Shaping a minibinder against Mini-ribonuclease 3

The target is Mini-ribonuclease 3 from Clostridia, a compact member of the RNase III family of RNA-cutting enzymes. The site in question is a stretch of helical surface bordered by loops, with a mix of nonpolar, polar and charged side chains.

The target sequence is: MEKSMMGFLENTELLTKEGVLSLSPLVLAFIGDAVYSLYIRTKIVAQKNQPVNFLHKETVKYVKAKAQAESVKRIYDLLSEEEKDIVRRGRNMKSNTTPKGVEVQAYRYATGFEALLGYLYLAGEFERLKNILELSVQVIEE

The starting binder, 66 residues folded into three helices, is: DNAEMEIAKLIYKIIVLLVKVKESPDPSEEDVRELQSAIEELIEKAKENDNEEALEVARALQEQAQ

A model of the two together, with the target as the first chain:
């Protein structure tokens, strides 16, 4: 699944780990949001044929800020020190664009989660990315 | 939506350019100009589409490019 999902993306430049780490957490989170959404949507579609509105409702259960915050909080102690730093940087970003109806703390944790996913994707850490995605989904499904 | 996809592609292009420019000890004037032009394009597209998240990302990229 992960190789097929990543094969969806076209030719990408090989980016250095140091270069990716230097990116703003908000930039990393933007990429991570797309990565997670694709993973979740692919997972939901693969289960069974369902109406489109059901697929949207199921996807939201995983990708909403509160769910992402729960996932990253539950897996935090399993992260490396580097990964924890990325999550903390994302949590500590100031943002003028917190969505209406979303608690500020949930949004900050979700940004940390997405920044981690964005980092892993851009740095080419696909095996680690797969493991983190699986753990994150398990938190929501328990 | 074509606009959301084009914004995402532009952001990725800018990320690649930014990392290359910042890691180069002597980036070409053309690469620097291309980076700046792409960021300006992203800002305009984000504004045209009332995409506040993309605008925040664009400004973060702009700050890092300086």
């Amino acid at each position: 699944m992960e190789k097929s999902m990543m094969g969806f993306l076209e030719n990408t430049e090989l980016l250095t780990k140091e270069g990716v780490l230097s990116l703003s957490p908000l930039v990393l989170a933007f990429i991570g949001d797309a990565v997670y959404s694709l993973y979740i949507r692919t997972k939901i579609v693969a289960q069974k044929n369902q109406p489109v509105n059901f697929l949207h409702k199921e996807t939201v259960k995983y990708v909403k800020a509160k769910a992402q915050a729960e996932s990253v909080k539950r897996i935090y102690d399993l992260l490396s020190e580097e990964e924890k730093d990325i999550v903390r940087r994302g949590r500590n970003m100031k943002s003028n664009t917190t969505p209406k109806g979303v608690e500020v703390q949930a949004y900050r944790y979700a940004t940390g989660f997405e920044a981690l996913l964005g980092y892993l994707y851009l740095a080419g850490e696909f095996e680690r990315l797969k493991n983190i995605l699986e753990l994150s989904v398990q938190v929501i499904e328990e | 939506d074509n606009a959301e996809m084009e914004i995402a592609k532009l952001i990725y292009k800018i990320i690649v350019l930014l990392v290359k420019v910042k890691e180069s000890p002597d980036p070409s004037e053309e690469d620097v100009r291309e980076l700046q032009s792409a960021i300006e394009e992203l800002i305009e597209k984000a504004k045209e589409n009332d995409n506040e998240e993309a605008l925040e990302v664009a400004r973060a990229l702009q700050e890092q490019a300086q």

Every structure and binding effect described here is a prediction, and none has been measured. Each variant is made from the best design so far and compared with it.

The first variant combines two mutations, I11L and E56Y. Ile11, on the binder's first helix, rests against the target's Phe30. Glu56, on its third helix, touches the target's Leu26 and hydrogen bonds to Ser95, Thr97 and the backbone of Asn96 in a target loop. The modelled interface deteriorates sharply, and the binder can no longer be placed reliably. Leucine may fit Phe30 poorly, or tyrosine may be too bulky for the loop, but the two effects cannot be separated. Both mutations are dropped.

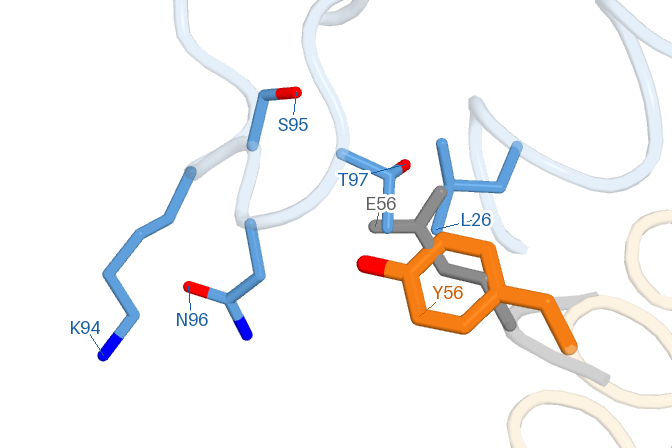
E56Y beside Leu26 and Lys94 to Thr97 of the target, with the old side chain in gray, the new one in orange and target residues in blue. These views use one predicted model apiece and draw its polar contacts as dashes; only those that persist from model to model count as bonds in the text.

Next comes V19I, at a first-helix valine that contacts the target's Leu15 and Gly19. This mutation is predicted to stabilize the complex. Isoleucine keeps those partners and also reaches the target's Val20 and Leu23, so its extra carbon probably fills spare room in a nonpolar patch. Elsewhere, the binder's Glu53 comes into contact with the target's Phe30. The variant becomes the best design so far.

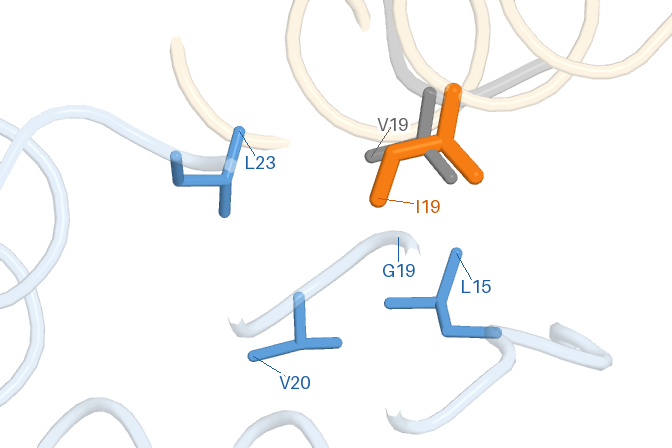
V19I among the target's Leu15, Gly19, Val20 and Leu23.

I11E replaces the binder isoleucine lying against the target's Phe30 with glutamate. It is predicted to destabilize the complex severely, and no trustworthy bound arrangement emerges. A likely reason is that a carboxylate pressed against an aromatic ring gives up its surrounding water without gaining a charged partner. The binder keeps Ile11.

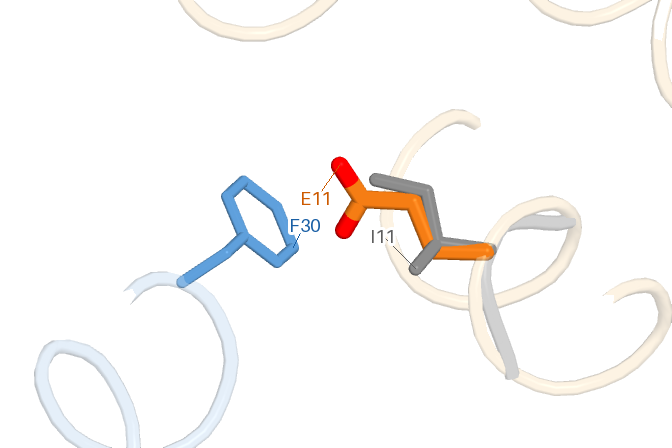
I11E near the target's Phe30, with the variant laid onto the earlier design's pose.

One helical turn along, I15K puts lysine where the binder's Ile15 meets the target's Val27 and Ile31. The modelled interface deteriorates badly, again leaving the binder's position uncertain. There are no new contacts to read, but burying a charge among these hydrocarbon side chains would plausibly be costly. The mutation is discarded.

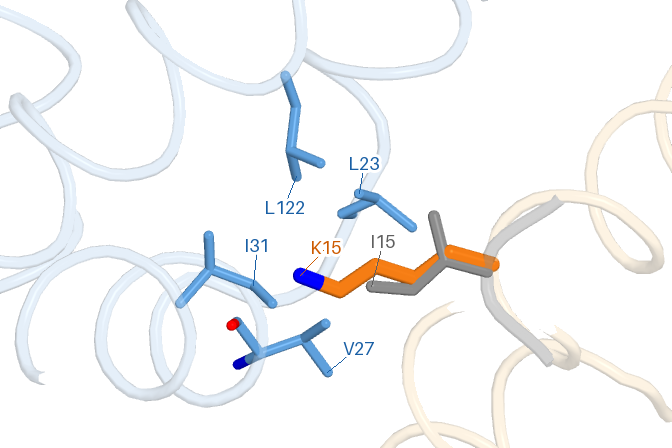
I15K laid onto the earlier design's pose, with the target's Leu23, Val27, Ile31 and Leu122.

K9Q and E52H arrive together. The binder's Lys9, on the first helix, has no consistent partner, while its Glu52, on the third, just grazes the target's Thr97. The modelled interface is essentially unchanged. Glutamine finds no partner either, and histidine grazes the same threonine, which suggests that both positions are peripheral. A contact between the binder's Val16 and the target's Glu13 disappears, and neither mutation is kept.

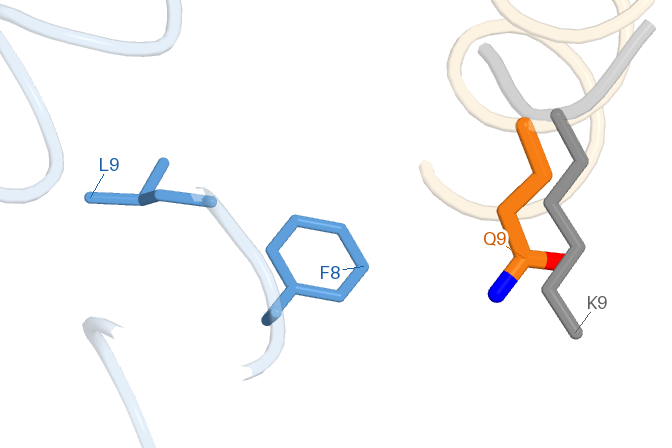
K9Q with the target's Phe8 and Leu9.

E30S changes a glutamate on the binder's second helix that makes no lasting contact with the target. Predicted stability stays about the same. Serine is equally out of reach, which probably explains the indifference, and the glutamate stays.

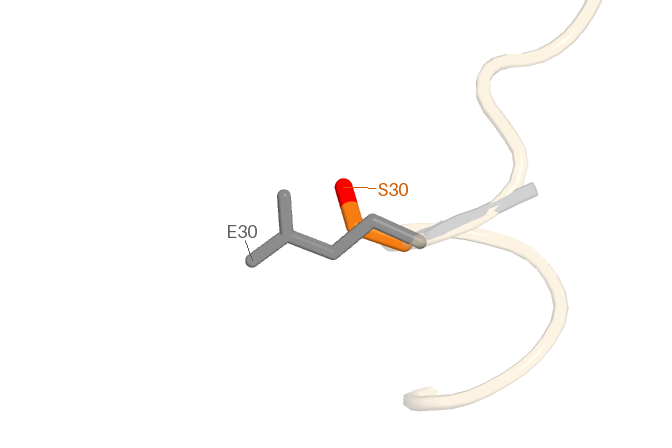
E30S, with no target residue close enough to be drawn.

On the same helix, Q36Y swaps a glutamine that lies clear of the target for an aromatic ring. The modelled interface holds level. Tyrosine gains no contact, and although the binder's Glu56 loses its hydrogen bond to the target's Thr97, there is no evident cost. The mutation is not carried forward.

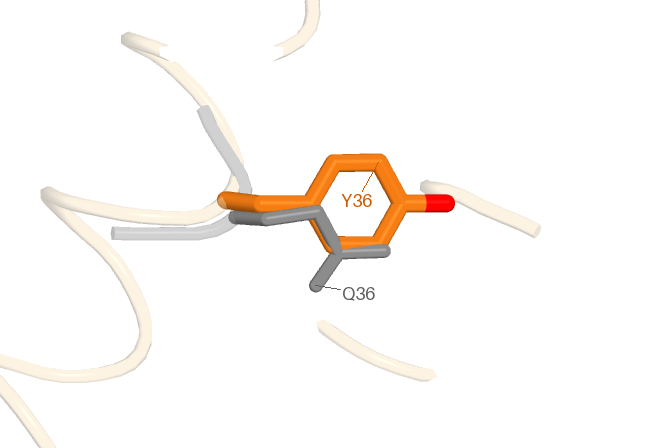
Q36Y, with no target residue near enough to show.

The following variant pairs D1S with E53R. Asp1, at the binder's tip, does not engage the target. Glu53, on the third helix, leans on the target's Phe30 and sits near its Asp33, another negative residue. The modelled interface improves. Arg53 still contacts Phe30, and it now forms salt bridges with the target's Asp33 and Glu114 and a hydrogen bond to the backbone of its Ala29. Ser1 remains unengaged. Turning repulsion into attraction is a plausible explanation, though neither mutation is tested alone. Both enter the best design so far.

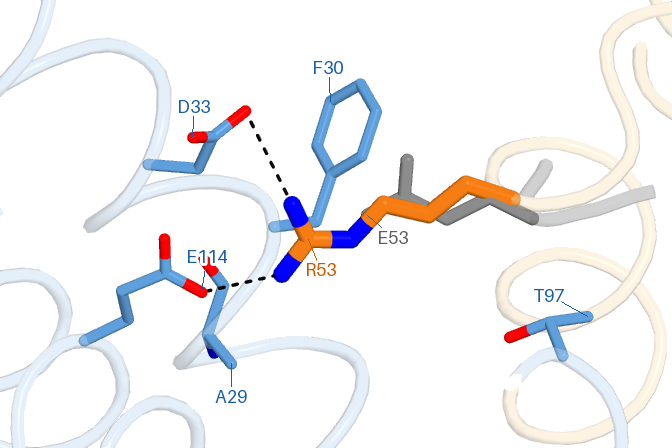
E53R with the target's Ala29, Phe30, Asp33, Thr97 and Glu114.

E56K reverses another charge on the third helix, at a glutamate whose steady partner in the current model is the target's Leu26. The complex is predicted to be about as stable as before. Lysine only skims the target's Leu26, Ser95 and Thr97, so this edge of the site seems to care little about the sign of the charge. The binder retains Glu56.

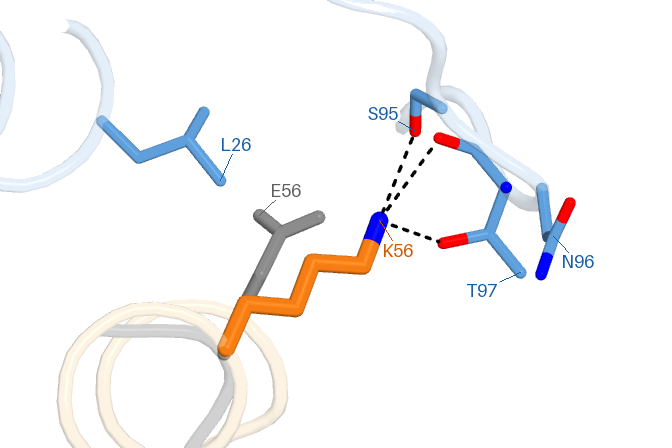
E56K beside the target's Leu26, Ser95, Asn96 and Thr97.

I11V removes one carbon from the binder side chain facing the target's Phe30. The change is predicted to stabilize the complex and is carried forward. Val11 touches the target's Ile31 as well as Phe30. The binder's Ile7 and Ala54 also reach Phe30, and its Ile15 reaches the target's Leu122. In exchange, the binder's Arg53 and Gln64 give up some contacts, including the arginine's hydrogen bond to the target's Ala29. A smaller side chain that is still branched and nonpolar may let the surrounding surface settle closer.

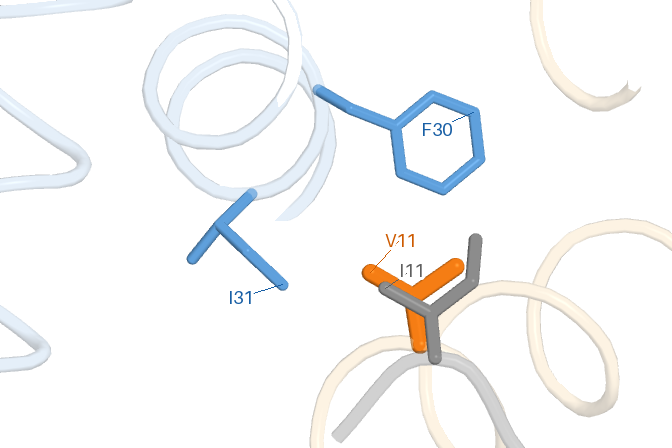
I11V with the target's Phe30 and Ile31.

Back on the second helix, K45L replaces a lysine with no regular target partner. Little changes in predicted stability. Leucine also stays away from the target, and contacts gained elsewhere, from the binder's Val16 to the target's Glu13 and from its Arg53 to the target's Asp33, bring no clear benefit. The lysine remains.

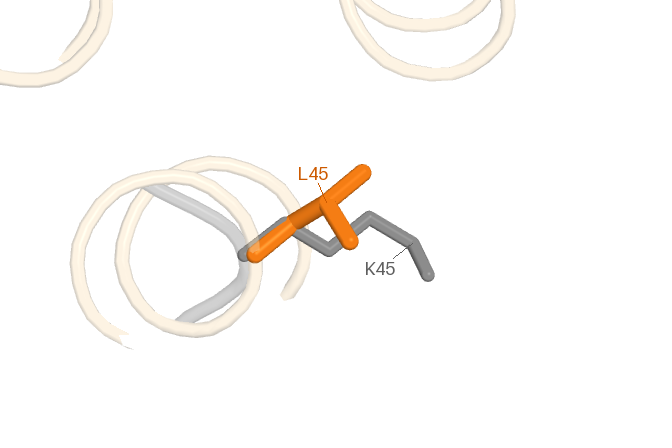
K45L, with no target residue within drawing range.

L18R and L61I alter two binder leucines. Leu18, on the first helix, lightly brushes the target's Leu23, and Leu61, on the third, sits against its Val27. Together the mutations are predicted to destabilize the complex greatly. Yet Arg18 still brushes Leu23, along with the target's Ser22, and Ile61 still meets Val27, so the contacts do not explain the loss. A charge beside a nonpolar patch, or disturbed packing between the binder's own helices, could be responsible. Both leucines stay.

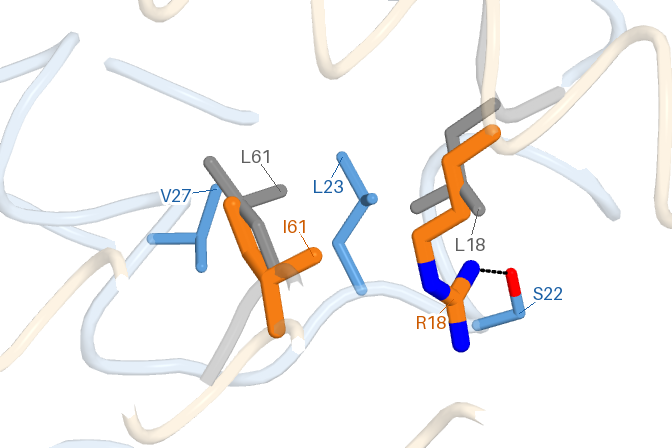
L61I and L18R with the target's Ser22, Leu23 and Val27.

Y12W and I15L both fall on the first helix. At this stage Tyr12 lies against the target's Tyr121 and Leu122, and Ile15 nestles among its Leu23, Val27, Ile31 and Leu122. The modelled interface deteriorates steeply. Trp12 contacts a different patch, the target's Leu9, Asn11 and Leu15, while the binder's new leucine loses Val27. The binder's Ile19, Ala54 and Val57 also part from the target's Val20, Phe30 and Val27, respectively, although its Arg53 and Gln64 regain contacts. The new shapes may pry the nonpolar surfaces apart, but neither mutation can be blamed alone. Both are left behind.

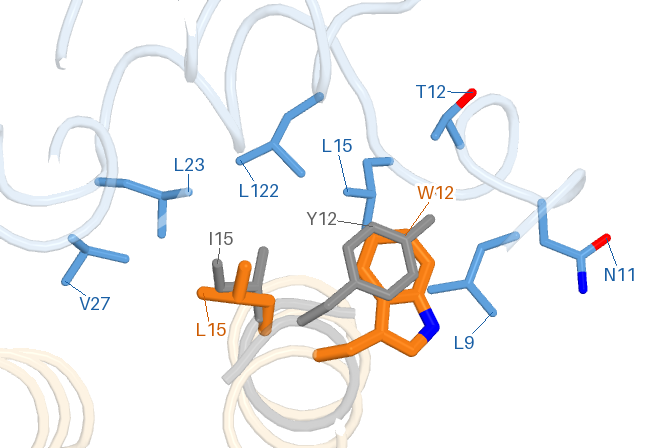
Y12W and I15L amid target residues including Leu9, Asn11, Leu15, Leu23, Val27 and Leu122.

Q64S shortens a third-helix glutamine that touches the target's Leu23 and hydrogen bonds to the backbone of its Ser22 and Ser24. The predicted effect on the complex is negligible, even though serine holds none of these contacts. Perhaps hydrogen bonds at the rim gain little over bonds to water. The best design so far keeps Gln64.

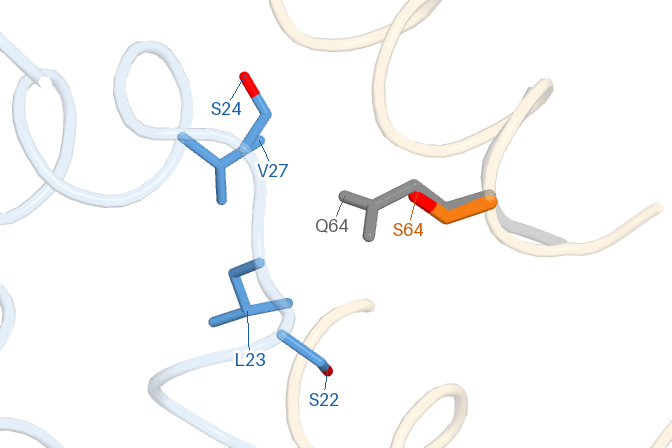
Q64S near the target's Ser22, Leu23, Ser24 and Val27.

A3V enlarges an alanine near the start of the first helix, away from the target. The modelled interface neither improves nor deteriorates appreciably. Valine seems too distant to contribute, and although the binder's Val16 picks up the target's Glu13, the mutation is not adopted.

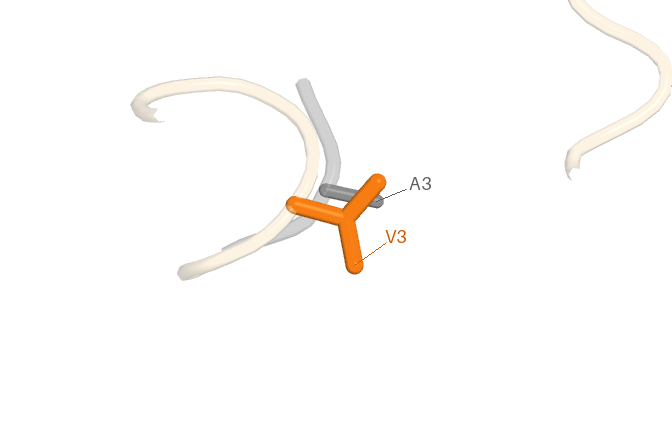
A3V, with no target residue nearby to draw.

K9Q now appears alone, in a design where the binder's Lys9 faintly touches the target's Phe8. Predicted stability is much the same. Glutamine settles against that ring, but the added contact is apparently worth little, and the lysine is retained.

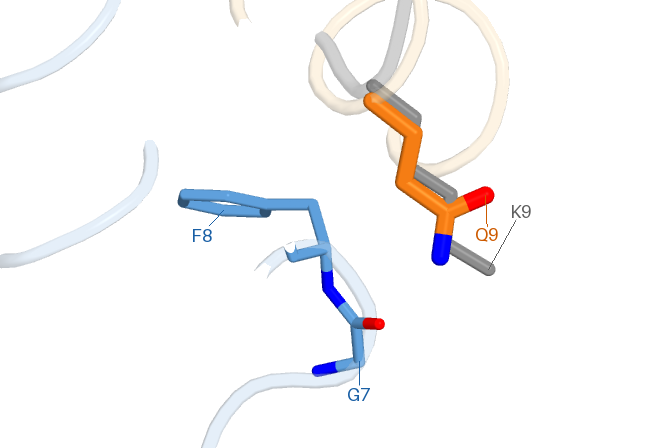
K9Q beside the target's Gly7 and Phe8.

E52K flips the charge of the third-helix glutamate that grazes the target's Thr97. The modelled interface shows no real change. Lysine has no consistent partner, and the contact between the binder's Val16 and the target's Glu13 appears again. As with histidine earlier, the position seems too marginal to matter, so the binder keeps Glu52.

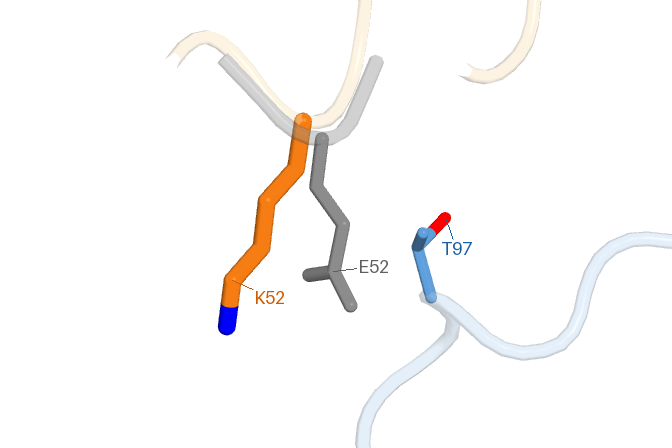
E52K with the target's Thr97.

A8V adds bulk to a first-helix alanine that only just reaches the target's Phe30, Ile31 and Ala34. Here the modelled interface improves. Valine makes solid contact with Phe30 and Ala34, probably filling a small nonpolar gap, and the binder's Val16 meets the target's Glu13. The mutation is kept.

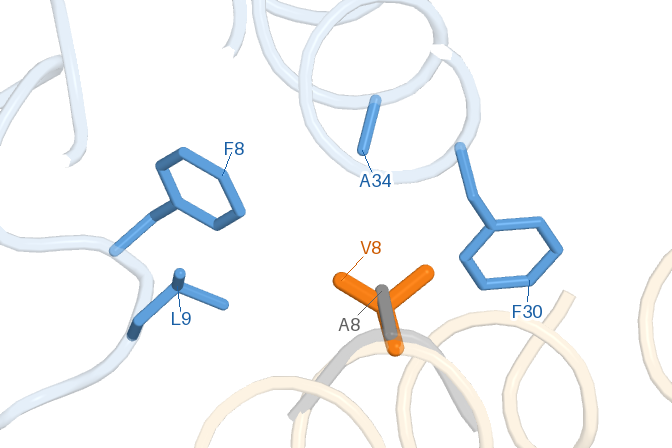
A8V with the target's Phe8, Leu9, Phe30 and Ala34.

That variant is the best design overall, carrying D1S, A8V, I11V, V19I and E53R. Its modelled interface is greatly improved over the starting one and is predicted with confidence.

Its sequence is: SNAEMEIVKLVYKIIVLLIKVKESPDPSEEDVRELQSAIEELIEKAKENDNERALEVARALQEQAQ

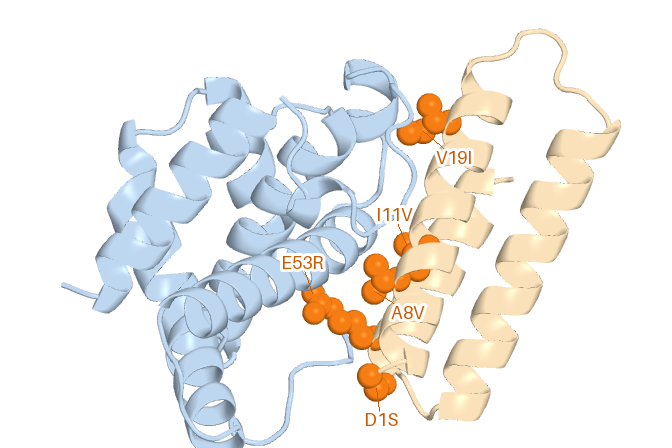
The whole final complex, with the target in pale blue, the binder in pale orange and the side chains that differ from the start as orange spheres.

For this target, the predictions favor a closely fitted nonpolar face over its Leu23, Val27, Phe30, Ile31 and Leu122. The binder's first helix supplies most of it, with valines at positions 8 and 11 around the target's Phe30, isoleucine at 15 in the middle of the patch, and isoleucine at 19 extending toward the target's Leu15 and Val20. The binder's Ile7 and Tyr12, together with Ala54, Val57 and Leu61 on the third helix, complete the face. Size needs tuning position by position, since 8 and 19 favor a little more bulk and 11 a little less.

Beside that face, the predictions favor arginine at binder position 53, opposite the target's acidic Asp33 and Glu114, with the caveat that it arrives alongside D1S. The binder's polar contacts at 56 and 64 look more negotiable, and the mutations tried on its second helix make little predicted difference. What to avoid is charge in the nonpolar center, such as glutamate at binder position 11 or lysine at 15. Even swaps between leucine and isoleucine at 11, 15 and 61 deserve caution, because each is part of a pair predicted to destabilize the complex severely.